Student: One tyrosine stands out on the target, an M67 family peptidase from unclassified Pedobacter. It sits in a loop, between a proline and a phenylalanine. Here is the target sequence: MNVIYINESSASAIKTSAIERFPEECCGFLWGQGNHILVTKEVKNIAGNSEEAFRVSHLDYQAAEEFADRNGLSLLGVYHSHPNSPAIPSDQDIKHAIPYFINLILSVTMFESKEIRCWHMDRKQVLENKLKIKEYGNNLNSNPAKTICG
And here is the starting 78-residue minibinder: QETLSEKIEKLFQDFKEYMQEIKKDFEEEIKEVKEKGSGKSGEDEKKEVEEVKEEHAEHVFRVELRFNSKLRKIKRSQ

The predicted pose of the binder on its target:
């Protein structure tokens, strides 16, 4: 059973970013432990055709790995939105997949997020994971990444 | 049970295999662009080839960064 968990505050932040950037694709990083996404952060989409693609700068990728190291977390993957499109990986999403990453894809329309779906993908295989939004009592006020000023 | 050396060797092998796959796809894509663009403007073909090369270079960078991150974690665990 390939279930990925995300806390409610992270899911809400991602949905908010997708709506705010509409009709552009939003994007960002996912950090956590194992199959639990604990921290998310939006980064700038630097694609020239940002309504149809997302691109993250080299510096932001480096910073994401450094953030994981500093905080004892793993960089689990990335997220991005699909304006007016289903939450299904495109050929470009599959082509540019990074090893060992999960991918959250959000379908968004004008002023509304529709769904978030979770994928593992590589050149050979696209596998959907079940995504569950959870609020846990494990010291919720201490979400480590939210207190880090970068 | 794995030694540090064995973990590093496995990571290198995974990296080599992944890099071979993306190189193969890159070469295939370049070939496709050149075959389909041969009847069009040479300027349009050159621009498309450059875009494919840039996308490939960016993908290679991200994969290498990920590999280096995993390598650091292995070395840190001793």
Which residue is that tyrosine, and what meets it?

Tutor: It is the target's Y100. In the starting model, D14 on the binder's first helix hydrogen-bonds to it, and K70 and R66 on the second helix pack against it. Around it the site is mixed: nonpolar I98 and P99, basic K95, R123 and K124, and a helix carrying H58, Y61, E65 and D69. Keep in mind that the structures and the verdicts on binding here are all computed; no experiment stands behind any of them.

Student: Trial 1 combines two mutations, Y18K and R62L. In the template, binder Y18 hydrogen-bonds to the backbone of A97 and packs on P99, while R62 lies against Y61 and I98. What happens?

Tutor: The pair ranks worse, so the template stays. Neither new side chain is placed reliably in the model, so the contacts don't explain the drop, and nothing here says which mutation is responsible.

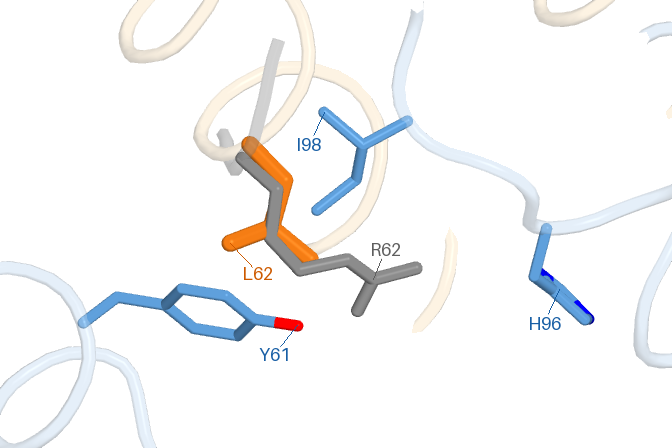
R62L on the binder, with the old side chain in gray, the new one in orange and target residues Y61, H96 and I98 in blue. In every panel, a dashed line is a polar contact in that particular model; some don't hold up in repeat predictions, and the text doesn't count them.

Student: Trial 2 keeps Y18K but pairs it with E58D. Binder E58 packs on the target's R55 and forms a salt bridge with it.

Tutor: By the score, this design is level with the template, which is kept. K18 holds the same contacts Y18 had, with A97's backbone and P99. D58 gives up R55 and hydrogen-bonds to H58 instead. Perhaps the shorter acid trades one polar partner for another at little net cost.

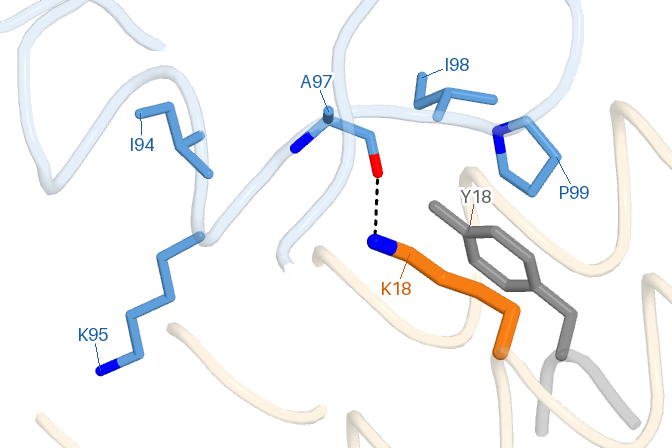
Y18K on the binder, near target residues I94, K95, A97, I98 and P99.

Student: Trial 3 is a single mutation, H59F, on helix 2. H59 hydrogen-bonds to the backbone of K95 and A97 and packs on H96.

Tutor: It neither outperforms nor underperforms in silico, and the template is unchanged. F59 can't make those side-chain hydrogen bonds, and its modelled position is uncertain. The likely reading is that the bonds aren't essential to the predicted binding.

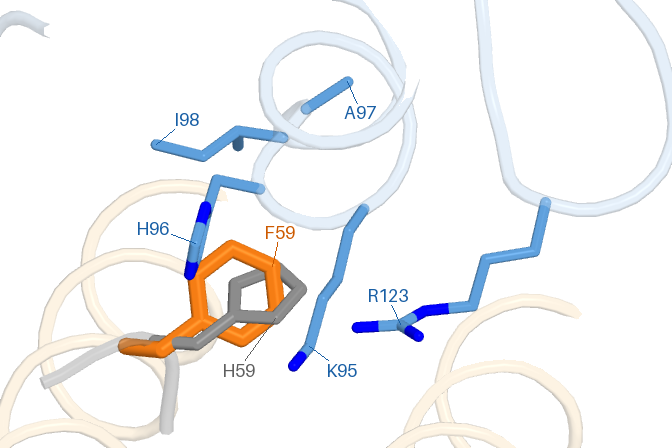
H59F on the binder, near target residues K95, H96, A97, I98 and R123.

Student: Trial 4 repeats H59F and adds E32K. E32, on helix 1, has no steady contact with the target.

Tutor: Again the ranking hardly moves, and the template stays. This time F59 settles against H96, A97 and I98, so nonpolar packing may make up for the lost hydrogen bonds. K32 touches nothing steadily, just like E32.

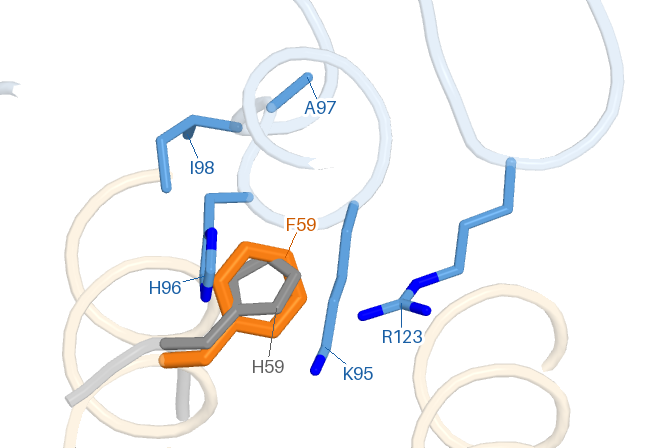
H59F on the binder in the pair with E32K, near target residues K95, H96, A97, I98 and R123.

Student: Trial 5 is R76H, near the end of helix 2. R76 forms a salt bridge with the target's D69.

Tutor: The model sees no real difference, and R76 remains in the template. H76 has no dependable position, so its contact is unclear. R72 also pairs with D69 in the template, which may be why R76 can be spared.

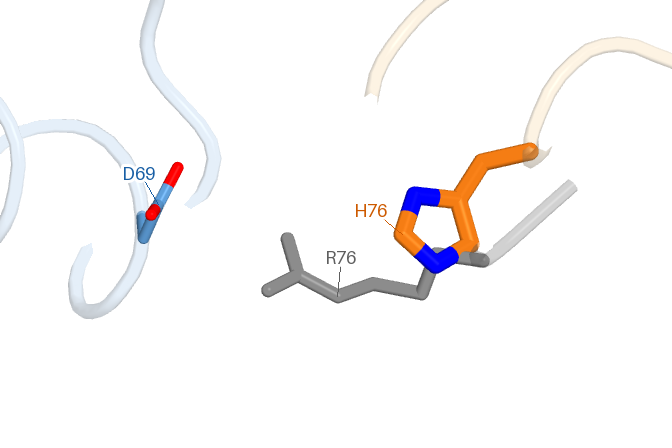
R76H on the binder, near target residue D69.

Student: Trial 6 returns to position 62 with R62I. The arginine there still packs on Y61 and I98.

Tutor: This design is more likely to bind, by the model, and becomes the new template. I62 packs on H58 as well as Y61 and I98. An uncharged, nonpolar side chain probably suits those neighbors better than arginine. Nonpolarity may not be enough by itself, though, since R62L was part of a pair that ranked worse.

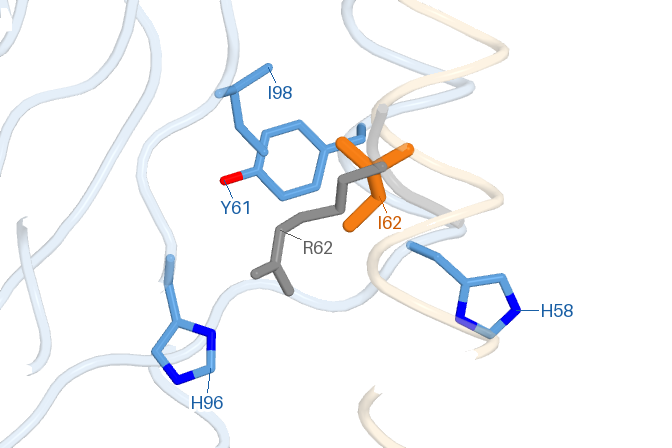
R62I on the binder, near target residues H58, Y61, H96 and I98.

Student: Trial 7 is L11E, on helix 1. L11 packs on the target's Y100.

Tutor: It is inferior by the score, so L11 stays. E11 swaps the packing for a hydrogen bond to Y100, and new salt bridges appear elsewhere, from E21 to K124 and from E55 to K95. Those gains don't rescue the ranking. Nonpolar contact with the tyrosine ring seems to be worth more here than an acid's polar one.

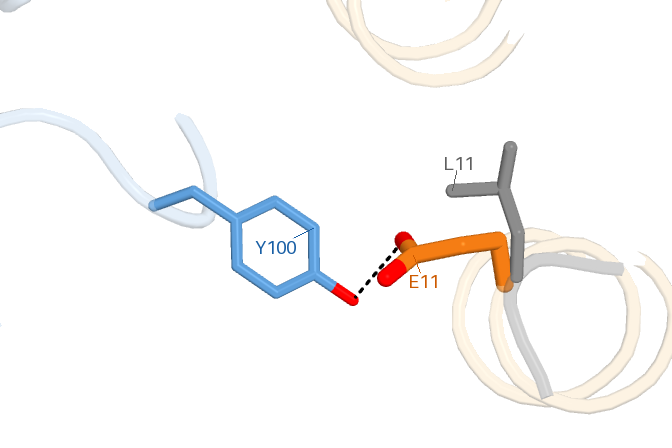
L11E on the binder, near target residue Y100.

Student: Trial 8 makes two mutations, D14V and E58N. D14 hydrogen-bonds to Y100; E58 has its salt bridge with R55 and now also packs on H58.

Tutor: The pair ranks better and is carried forward. V14 packs on P99 and Y100, and nearby F15 now packs on both too. N58 loses R55 but hydrogen-bonds to H58 and still packs on it. A nonpolar residue plausibly fits beside proline and tyrosine, but the two mutations came together, so neither can claim the gain.

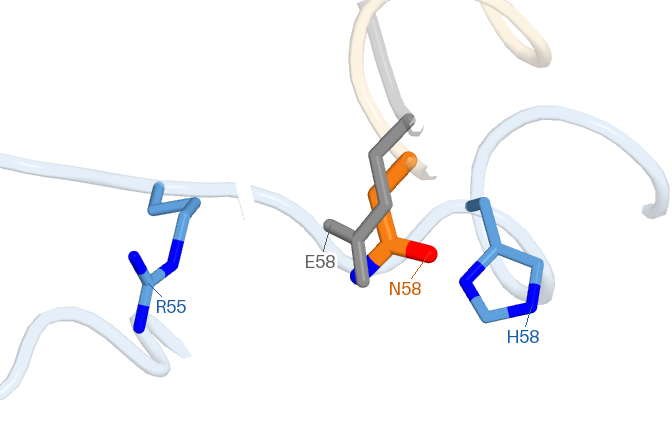
E58N on the binder, near target residues R55 and H58.

Student: Trial 9 is D25V. On helix 1, D25 packs on K95 and forms a salt bridge with R123.

Tutor: This one is less likely to bind, by the model, and the template keeps D25. V25 still packs on R123, but it has no charge to pair with it and no longer reaches K95. Losing a negative charge between two basic residues is the likely cost.

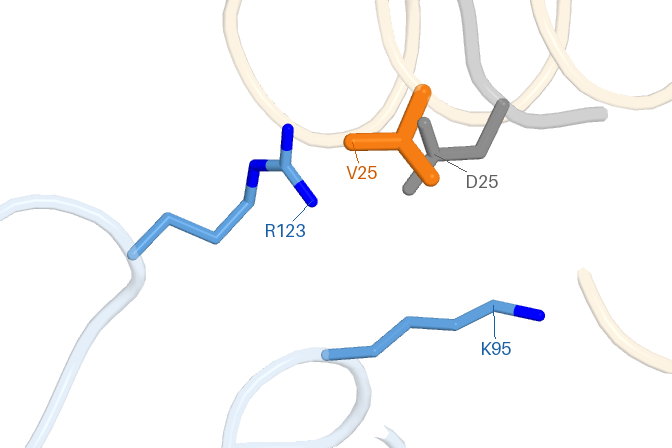
D25V on the binder, near target residues K95 and R123.

Student: Trial 10 is I22D, also on helix 1. I22 makes only marginal contact with R123. Does an acid do more there?

Tutor: It does make more contact, yet it ranks worse, and I22 stays. D22 packs on R123 and forms a salt bridge with it, while E21 loses its own salt bridge to the same arginine. The contacts don't fully explain the result. One possibility is that the new charge mostly replaces one that was already there.

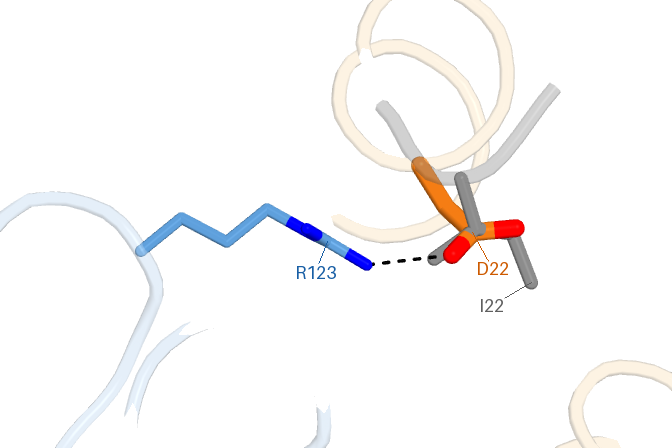
I22D on the binder, near target residue R123.

Student: Trial 11 turns to that neighbor with E21L. E21 packs on R123 and forms a salt bridge with it.

Tutor: The two designs come out about even in silico, so E21 is kept. L21 can't form the salt bridge but still packs on R123. Keeping that contact may be what holds the ranking steady.

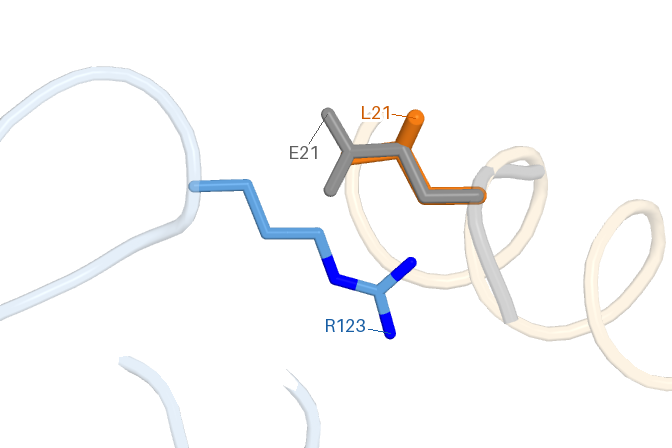
E21L on the binder, near target residue R123.

Student: Trial 12 is I62L, a change between two nonpolar residues of the same size. I62 packs on H58, Y61 and I98.

Tutor: The design is far inferior by the score, and I62 stays. L62 keeps Y61 and I98 but loses H58, and N58 stops packing on H58 too. Since only the branching of the side chain differs, shape probably matters here as well as nonpolarity.

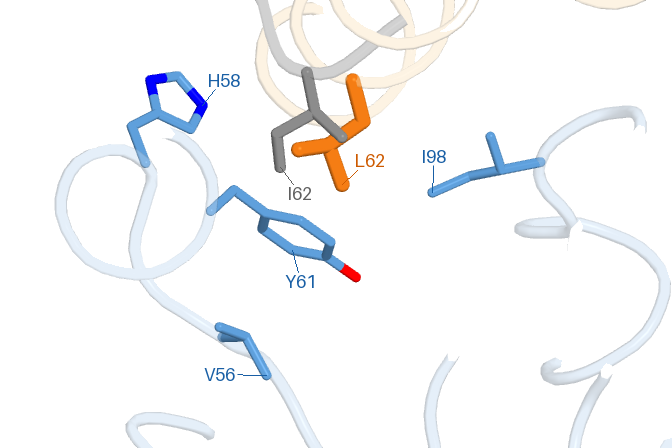
I62L on the binder, near target residues V56, H58, Y61 and I98.

Student: Trial 13 combines E21Y with K73L. E21 has its packing and salt bridge with R123. K73, on helix 2, hydrogen-bonds to the backbone of the target's L73 and packs on S74.

Tutor: It underperforms in silico by a wide margin, and the template is unchanged. Y21 leaves R123 and packs on K124 instead; the binder's L73 has only slight contact with S74 and can't make the side-chain hydrogen bond. Either loss could matter, and the pair doesn't separate them.

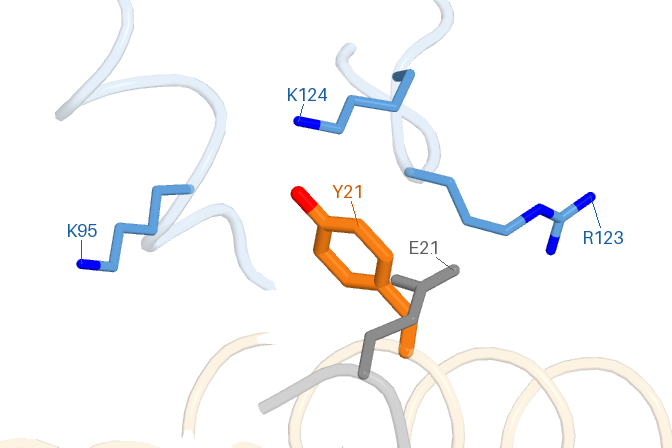
E21Y on the binder, near target residues K95, R123 and K124.

Student: Trial 14 tests Y18K alone. Y18 hydrogen-bonds to the backbone of A97 and packs on A97 and P99.

Tutor: It ranks far better and becomes the template. K18 hydrogen-bonds to the backbone of both K95 and A97 and still packs on P99. N58 also gains hydrogen bonds to the backbone of V56 and H58. Lysine's long, polar side chain seems well suited to the exposed backbone here. The same mutation brought no gain in its two earlier pairs, so its partners or the surrounding design probably matter.

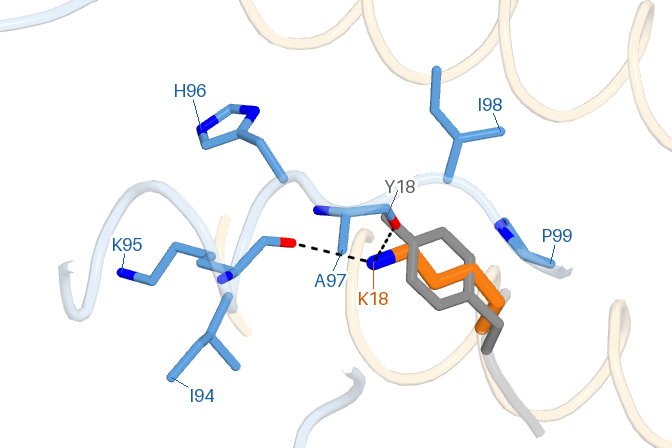
Y18K on the binder, near target residues I94, K95, H96, A97, I98 and P99.

Student: Trial 15 is K34R, late in helix 1, where K34 has no steady contact with the target.

Tutor: The score barely registers it, and K34 stays. R34 has no steady contact either, and the positive charge is unchanged, so little difference is expected.

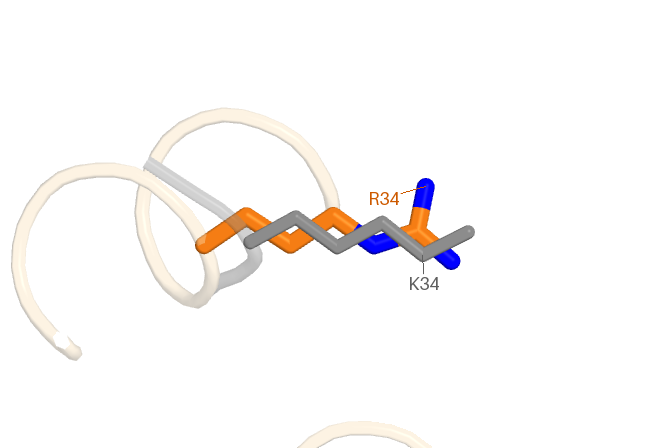
K34R on the binder, with no target residue close enough to be drawn.

Student: Trial 16 is E21Q. In the current template E21 packs on R123, without the salt bridge.

Tutor: The mutant is much less likely to bind, by the model, so E21 is retained. Q21 loses R123 and only grazes K124, and D25 no longer packs on K95. Glutamine has no negative charge to offer this basic patch, which may contribute.

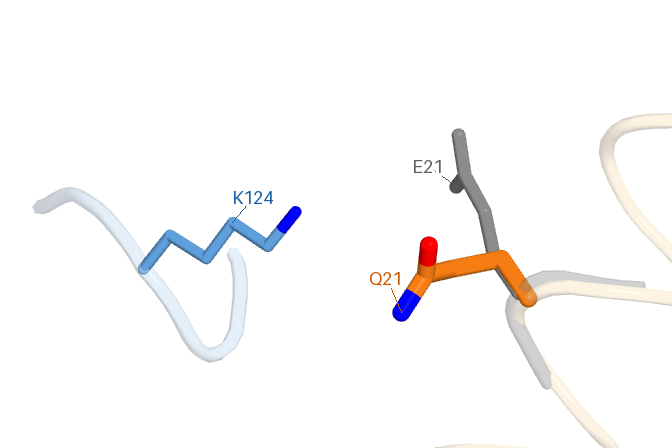
E21Q on the binder, with the old binder laid onto the new pose, near target residue K124.

Student: So which design finishes best?

Tutor: The template from trial 14, which carries D14V, Y18K, E58N and R62I and ranks far better than the start: QETLSEKIEKLFQVFKEKMQEIKKDFEEEIKEVKEKGSGKSGEDEKKEVEEVKEEHANHVFIVELRFNSKLRKIKRSQ

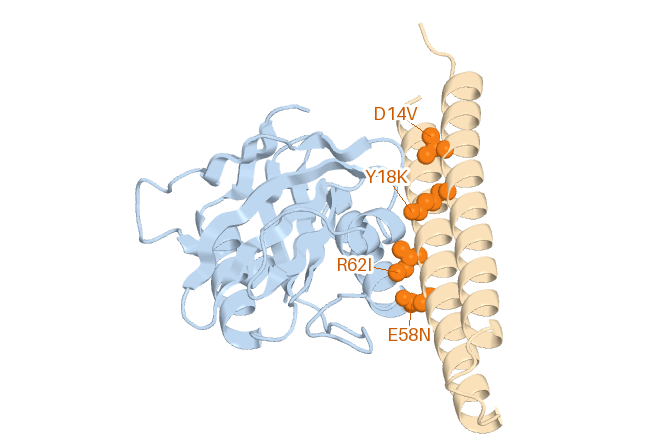
The whole final complex, with the target in pale blue, the binder in pale orange and the side chains that differ from the start as orange spheres.

Student: What does this target want from a binder, then?

Tutor: The predictions favor nonpolar side chains around Y100 and P99. L11 does better than glutamate, and V14 and F15 pack there in the final model, though V14 arrived together with N58. Position 62, facing H58, Y61 and I98, favors isoleucine: arginine ranks lower, and leucine much lower when tested alone.

At position 18, lysine is favored for reaching the backbone of K95 and A97, at least in the later design. Near K95 and R123, keep D25 acidic. Position 21 seems to need contact with R123: glutamate and leucine keep it and rank alike, while glutamine and tyrosine lose it and fall far behind, though tyrosine came with K73L. Asparagine at 58 hydrogen-bonds well around H58, but its own share of the gain is unproven.

On helix 2, R66 pairs with E65 and R72 with D69. Both look useful in the model, but neither was varied. Positions 59 and 76 tolerate the changes tried. What to avoid is an acid at 11 or 22, valine at 25, leucine at 62, and the assumption that an added salt bridge always improves the prediction.